Changes to a minibinder against an ASCH domain protein

The target was an ASCH domain protein from Clostridia.

Target sequence: MLHEMSLFSGPFEQIKSGGKTIEVRLNDSKRQKVHPGDVIRFFKLPERREILLVRVVGRCEFASFAELYATAPPAAFGGTSAEQLLAETYEIYTPEQERQYGALGLQITLLPPA

Starting binder sequence: QSALEAAARMVEFLKKNPPAFLRYRRPIMRFLRRALREARGEDRRVLEELIEQFRQILRELLD

Predicted structure:
Amino acid sequence: MLHEMSLFSGPFEQIKSGGKTIEVRLNDSKRQKVHPGDVIRFFKLPERREILLVRVVGRCEFASFAELYATAPPAAFGGTSAEQLLAETYEIYTPEQERQYGALGLQITLLPPA
Amino acid sequence: QSALEAAARMVEFLKKNPPAFLRYRRPIMRFLRRALREARGEDRRVLEELIEQFRQILRELLD
Repeated sequence: MLHEMSLFSGPFEQIKSGGKTIEVRLNDSKRQKVHPGDVIRFFKLPERREILLVRVVGRCEFASFAELYATAPPAAFGGTSAEQLLAETYEIYTPEQERQYGALGLQITLLPPA
Repeated sequence: QSALEAAARMVEFLKKNPPAFLRYRRPIMRFLRRALREARGEDRRVLEELIEQFRQILRELLD
């Protein structure tokens, strides 16, 4: 299954370099369709011209982003600390959405360019 | 005329300019959150709405 998503330029480059191996999202209806073995095409914001292809190699759901960020070193998420990662996450999602949907960690591996 | 009206106009401008929105999103969100901590009454409600509009745009861009 192929899924399409966009990333801020920082996280995009961190996946490209191999530093970021876990993508973090709200487990909303679109993300609930993503399963291990699926492919994600990431578009680099804002222009959406540059892309990356990744394979989903793992999927973990958590009740909260704090629990998710405790599972691996911050660098695996593309961050410098759990506190900074959590603060940045709440710039995008609300505690109400977190309670309703939960947090999603997608373990990813970079695929070769086509 | 107020700082709040200026913030609302700035958010409206950034909605129409995604590269500028993405470039300045963090300093502007930090500003709005500081203003919210000091705000009372109707100003507080307006700031909460601006912050939620910001989040909604980010979620749509990241979708």

All structures and binding effects described here were predicted; none came from measurements.

Design 1. The p.Glu52Arg, p.Leu58Phe and p.Leu62Met variant was predicted to bind worse than the starting binder and was dropped. All three changes lay in helix 3. Phe58 kept against target Phe8 and reached Ile92, Met62 exchanged target Leu7 for target Arg25 as a packing partner, and Arg52 made no lasting contact. Binder Arg55 and Arg59 also lost contacts, so the new side chains may have disturbed how the helix sat.

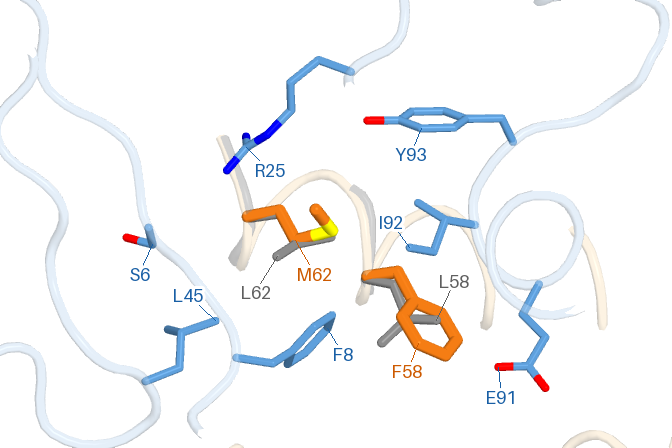
Binder p.Leu62Met and p.Leu58Phe with target Phe8, Arg25 and Ile92; old side chains are gray, new ones orange and target residues blue. Here and below, any dashes link polar atoms that lie close in one sampled model; some don't hold up in repeat predictions, and the text doesn't count them.

Design 2. Engineered into the starting binder, p.Leu22Pro and p.Arg33Leu roughly preserved predicted binding and were not kept. In helix 2, Pro22 retained contact with target Phe8 and Pro46 and added Leu45. Leu33 gave up the arginine's hydrogen bond to the backbone of target Tyr90, which suggested that this bond was dispensable or its loss offset.

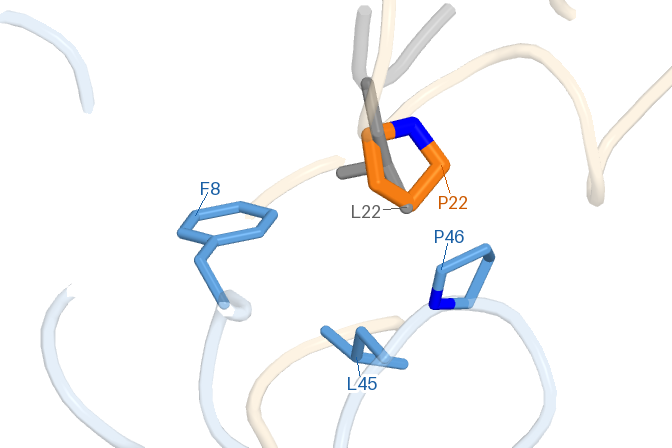
Binder p.Leu22Pro with target Phe8, Leu45 and Pro46.

Design 3. The bottom line on p.Arg33Gln and p.Leu58Arg was much poorer predicted binding than at the start. Arg58 formed a salt bridge with target Glu91 but left target Phe8, as did binder Arg25. Gln33 lost the bond to target Tyr90, a loss tolerated in design 2. The likelier cause was therefore the replacement of a hydrophobic leucine by a charged residue beside an aromatic ring.

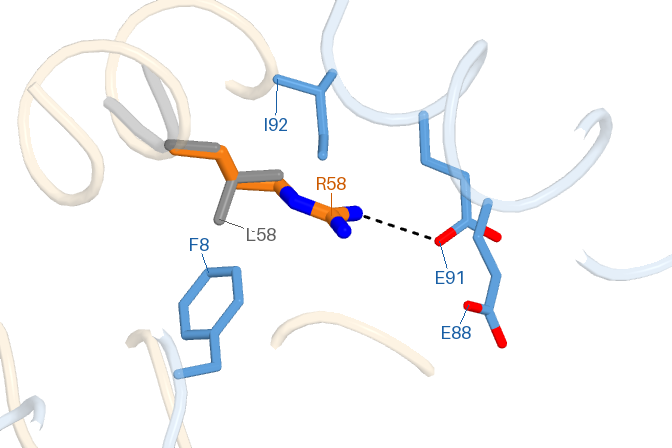
Binder p.Leu58Arg with target Phe8, Glu91 and Ile92.

Design 4. Computed for p.Arg26Lys, p.Arg55Lys and p.Leu62Tyr: far weaker binding than at the start. Lys26 kept the salt bridge to target Glu88 but not Glu91. Lys55 only grazed target Tyr90 and Glu91, where arginine had bonded and packed. Tyr62 lost target Leu7, and the backbone hydrogen bond with target Ser6 passed to binder Asp63. No single change could be blamed.

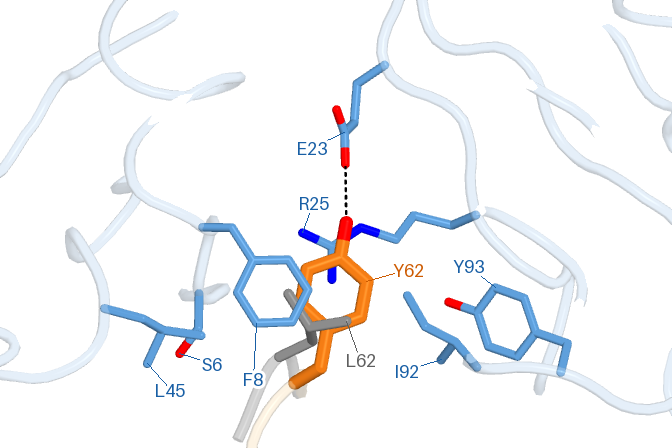
Binder p.Leu62Tyr with target Ser6, Phe8, Arg25 and Ile92.

Design 5. The p.Arg25Tyr and p.Leu62Ser variant showed no clear gain or loss in predicted binding, so the starting binder stayed. Tyr25 lost the arginine's contact with target Phe8 and its salt bridge to Glu91. The small Ser62 still touched target Phe8 but no longer Leu7 or Ile92, and binder Asp63 again took over the bond with target Ser6. The contacts did not explain why these losses cost so little.

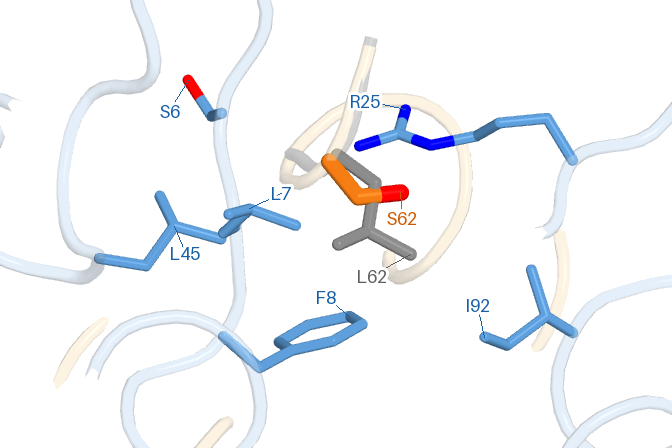
Binder p.Leu62Ser with target Ser6, Leu7, Phe8 and Ile92.

Design 6. Introduced into the starting binder, p.Arg25Gln and p.Arg59Met loosened predicted binding. Gln25 only brushed target Phe8. Met59, in helix 3, still lay against target Tyr93 and Gln97, but its side chain could not donate the arginine's hydrogen bonds to Gln97 and the Ile92 backbone. Since design 5 had tolerated losing binder Arg25, position 59 seemed the likelier cause.

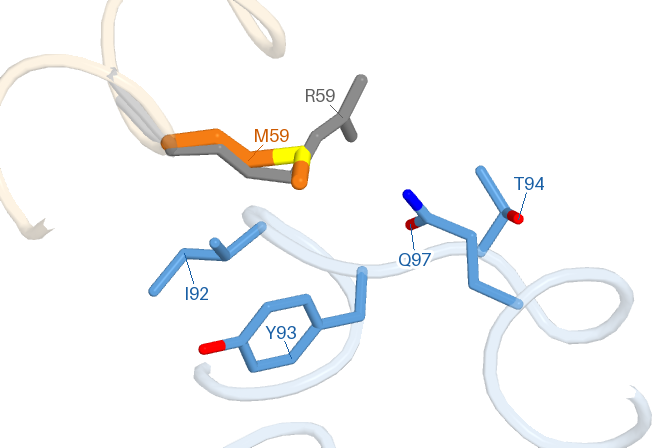
Binder p.Arg59Met with target Ile92, Tyr93 and Gln97.

Design 7. The bottom line on p.Pro19Ala, p.Leu22Val and p.Arg55Gln was improved predicted binding, and this became the best design so far. Ala19 and Val22 preserved the contacts with target Pro46, and Val22 also that with Phe8. Gln55 kept the hydrogen bond to the backbone of target Tyr90 while shedding the arginine's packing against Glu91, Ile92 and Thr94. Binder Arg25 lost its salt bridge, too. The contacts thus offered no clear reason for the gain.

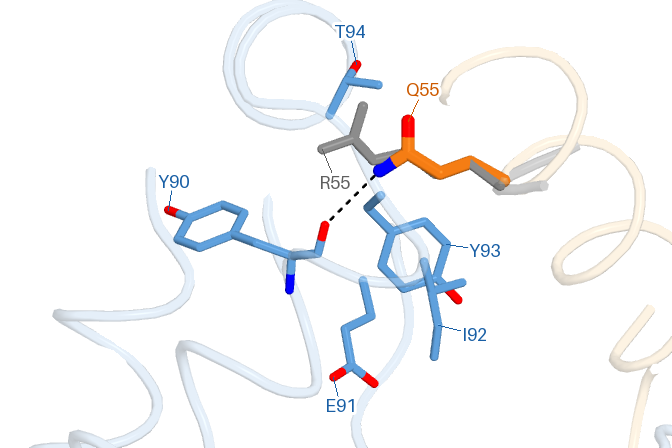
Binder p.Arg55Gln with target Tyr90, Glu91, Ile92 and Thr94.

Design 8. Computed for p.Arg25Lys and p.Leu62Phe: weaker binding than design 7. Lys25 stayed against target Phe8. Phe62 added packing with target Arg25 and Tyr93 but ceded the Ser6 bond to binder Asp63, while binder Ala19 and Leu61 lost target Pro46 and Leu45, respectively. The bulky ring may have gained its contacts by displacing others.

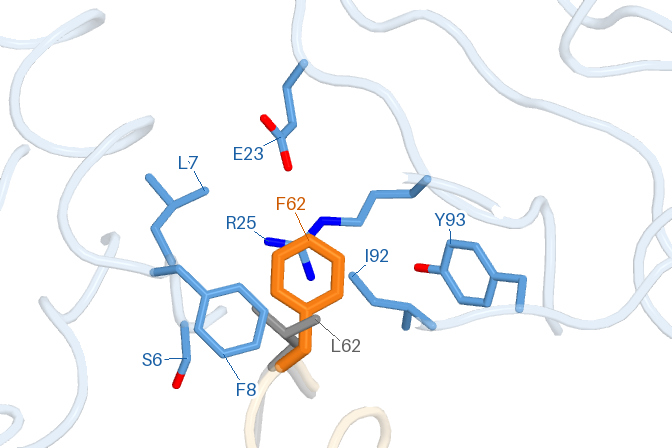
Binder p.Leu62Phe with target Ser6, Phe8, Arg25 and Tyr93.

Design 9. The p.Arg25Lys, p.Arg59Met and p.Leu62Tyr variant was predicted to bind far worse than design 7 and was dropped. Lys25 again held target Phe8, and Tyr62 made new hydrogen bonds to target Glu23 and Arg25. However, Tyr62 lost the backbone bond with target Ser6, and Met59 lost the bonds to target Ile92 and Gln97. The costs suspected in designs 6 and 8 may have added up.

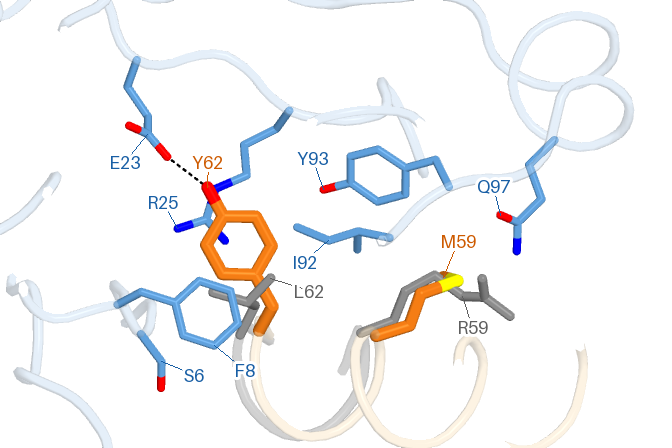
Binder p.Leu62Tyr and p.Arg59Met with target Glu23, Arg25, Ile92 and Gln97.

Design 10. Engineered into design 7, p.Arg25Glu and p.Arg59Gln loosened predicted binding. Gln59 kept the hydrogen bonds to target Ile92 and Gln97, though it no longer packed against the latter. Glu25 left target Phe8 and placed a negative charge near target Glu91, which lost its salt bridge with binder Arg26. Repulsion plausibly contributed, as might the shorter side chain at 59.

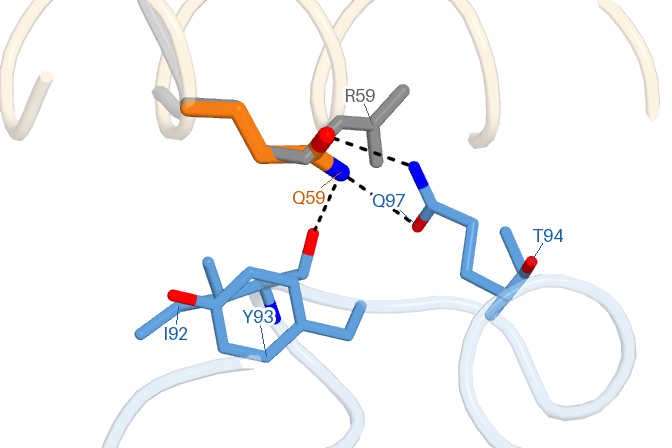
Binder p.Arg59Gln with target Ile92, Tyr93 and Gln97.

Design 11. For p.Arg25Phe, p.Arg59His and p.Leu62Ile, the bottom line was much poorer predicted binding than design 7. Phe25 stayed on target Phe8, and His59 and Ile62 retained their predecessors' hydrogen bonds. Packing thinned, however: His59 lost it with target Ile92 and Gln97, and Ile62 with target Leu7 and Ile92. Side-chain shape apparently mattered alongside hydrogen bonding.

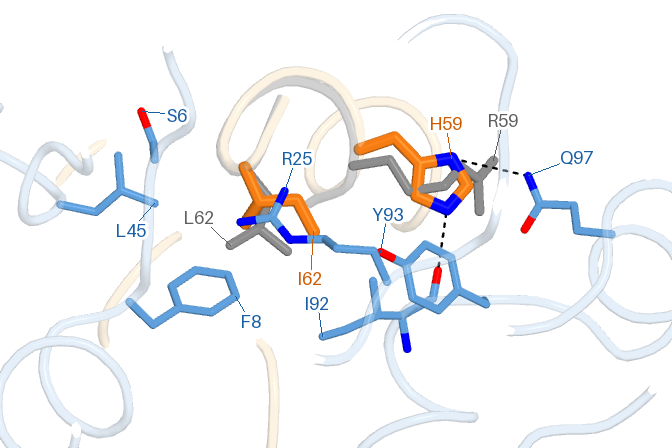
Binder p.Leu62Ile and p.Arg59His with target Phe8, Ile92, Tyr93 and Gln97.

Design 12. Computed for p.Arg26His and p.Met29Phe: tighter binding than design 7, making this the best design so far. In helix 2, His26 replaced salt bridges to target Glu88 and Glu91 with a hydrogen bond to Glu91, and rested against both residues. Phe29 lay against target Glu91, which methionine had scarcely reached, and binder Leu58 joined it. Closer packing around this glutamate may have outweighed the lost charge pairs, which are often worth little when exposed to water.

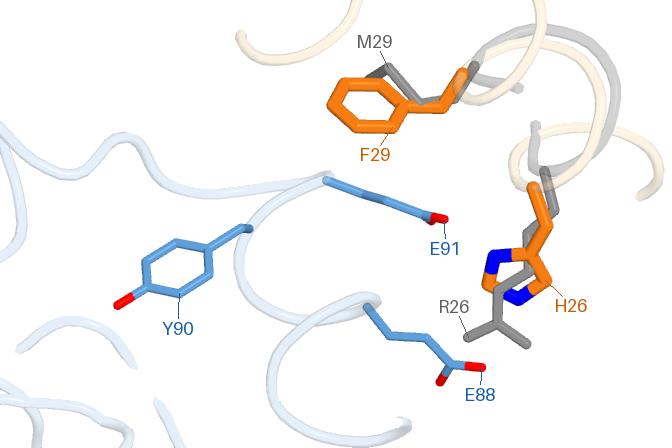
Binder p.Arg26His and p.Met29Phe with target Glu88, Tyr90 and Glu91.

Design 13. The p.Phe29Met, p.Arg59Ala and p.Glu60Val variant was predicted to bind far worse than design 12 and was dropped. Met29 still met target Glu91, and Val60 lost only a faint contact with target Arg48. Ala59 was too short to maintain the arginine's network with target Ile92, Tyr93 and Gln97. That was probably the main cost, although reverting position 29 may have contributed.

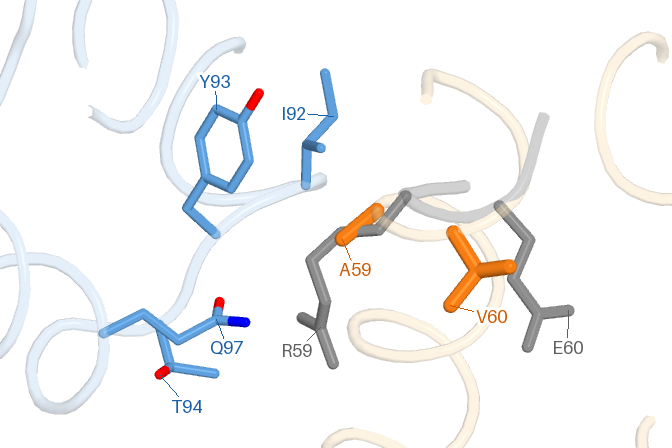
Binder p.Arg59Ala and p.Glu60Val with target Ile92, Tyr93 and Gln97.

Design 14. Built into design 12, p.Leu61Glu and p.Asp63Asn roughly preserved predicted binding and were not kept. Glu61, near the end of helix 3, exchanged packing with target Leu45 for a salt bridge to target Arg48. The terminal Asn63 lost the salt bridges to target Lys30 and Arg31 but hydrogen-bonded to both residues. These trades may have cancelled, or each may have been small.

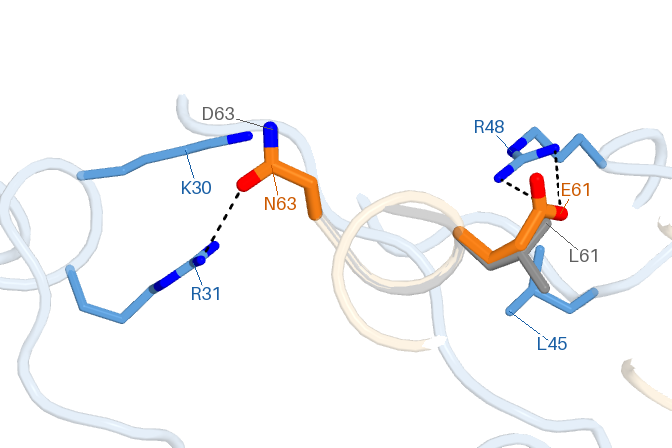
Binder p.Asp63Asn and p.Leu61Glu with target Lys30, Arg31, Leu45 and Arg48.

Design 15. The bottom line on p.Val22Asp and p.Asp63Glu was improved predicted binding over design 12, and both were carried forward. Asp22 kept contact with target Phe8 and Pro46 and added hydrogen bonds to the backbone and side chain of target Ser9, donors well suited to a carboxylate. Binder Phe21 and Phe29 newly reached target Phe8 and Tyr90, respectively. Glu63 kept the salt bridge to target Arg31 but not Lys30. Asp22 seemed the likelier contributor, though it was not tested alone.

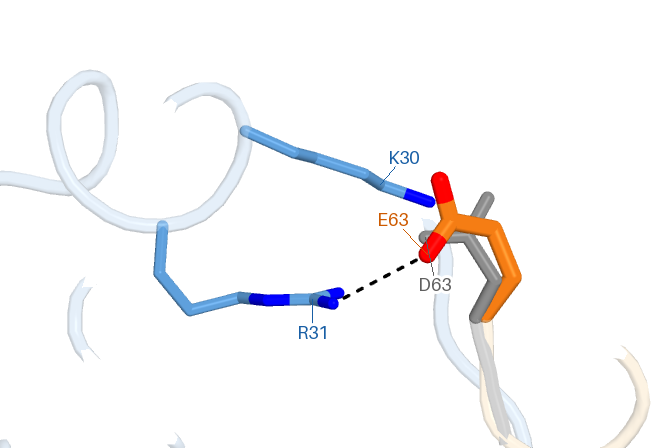
Binder p.Asp63Glu with target Lys30 and Arg31.

Design 16. Computed for p.Ala8Gln and p.Glu63Asn: essentially unaltered binding, so design 15 stayed. Position 8, in helix 1, had no stable contact with the target before or after. Asn63 replaced the salt bridge to target Arg31 with a hydrogen bond, suggesting that a neutral polar side chain sufficed.

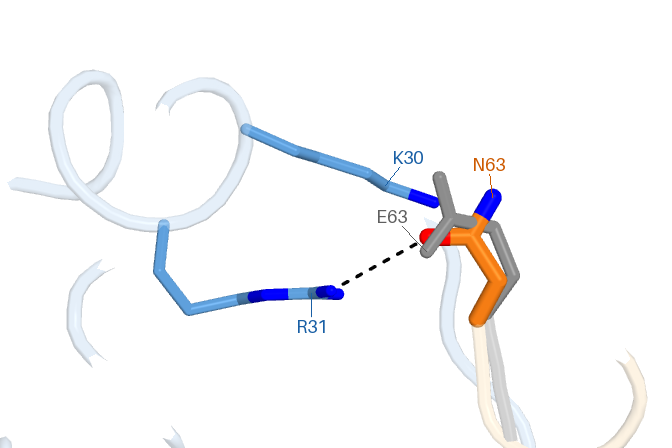
Binder p.Glu63Asn with target Lys30 and Arg31.

Design 17. The p.Val46Lys and p.Glu63Asn variant brought no clear predicted gain or loss against design 15 and was not kept. Neither valine nor lysine at position 46, in helix 3, engaged the target. Asn63 again hydrogen-bonded to target Lys30 and Arg31, supporting the inference that side-chain charge was optional there.

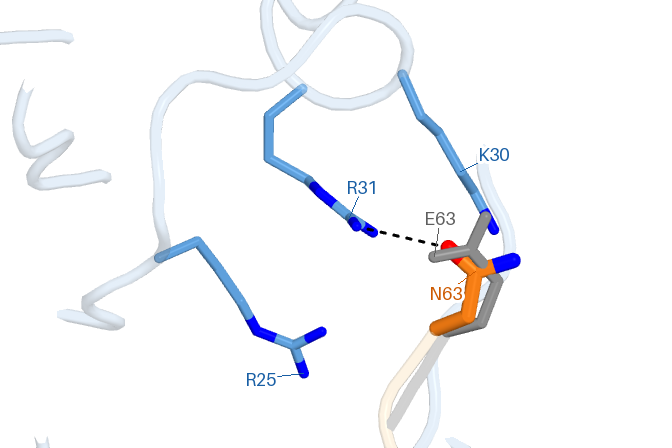
Binder p.Glu63Asn with target Arg25, Lys30 and Arg31.

The best design overall was design 15, predicted to bind far better than the start, with a confidently modelled interface. It carried p.Pro19Ala, p.Leu22Asp, p.Arg26His, p.Met29Phe, p.Arg55Gln and p.Asp63Glu.

Final binder sequence: QSALEAAARMVEFLKKNPAAFDRYRHPIFRFLRRALREARGEDRRVLEELIEQFQQILRELLE

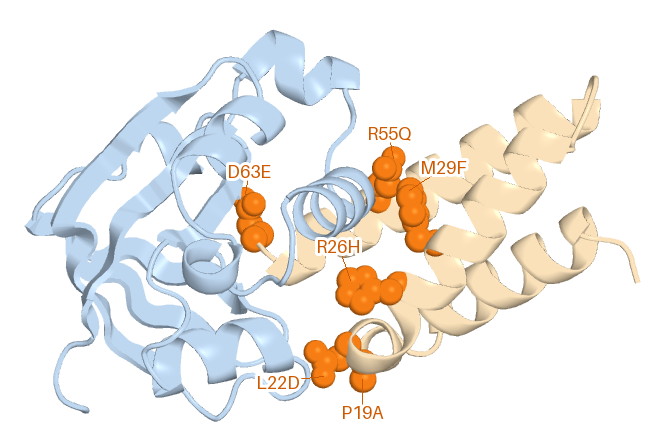
The whole final complex, with the target pale blue, the binder pale orange and side chains that differ from the start as orange spheres.

The predictions favored a binder that covered target Phe8 and the target stretch from Glu88 to Gln97, although changes always came in groups, so each preference remained an inference. On binder helix 3, they favored leucines at 58 and 62 against target Phe8 and Ile92, and arginine at 59 to combine packing and hydrogen bonding around target Ile92, Tyr93 and Gln97. Glutamine at 55 sufficed to bond to the backbone of target Tyr90.

On binder helix 2, they favored alanine at 19 beside target Pro46, a hydrogen-bond acceptor such as aspartate at 22 facing target Ser9, and histidine at 26 with phenylalanine at 29 against target Glu91. Binder position 63 accepted an acidic or neutral polar residue beside target Lys30 and Arg31.

The predictions disfavored every design that replaced binder Leu58 or Arg59, and those with an aromatic residue, methionine or isoleucine at 62, although serine was tolerated there. An acidic residue at binder position 25, near target Glu91, also appeared best avoided.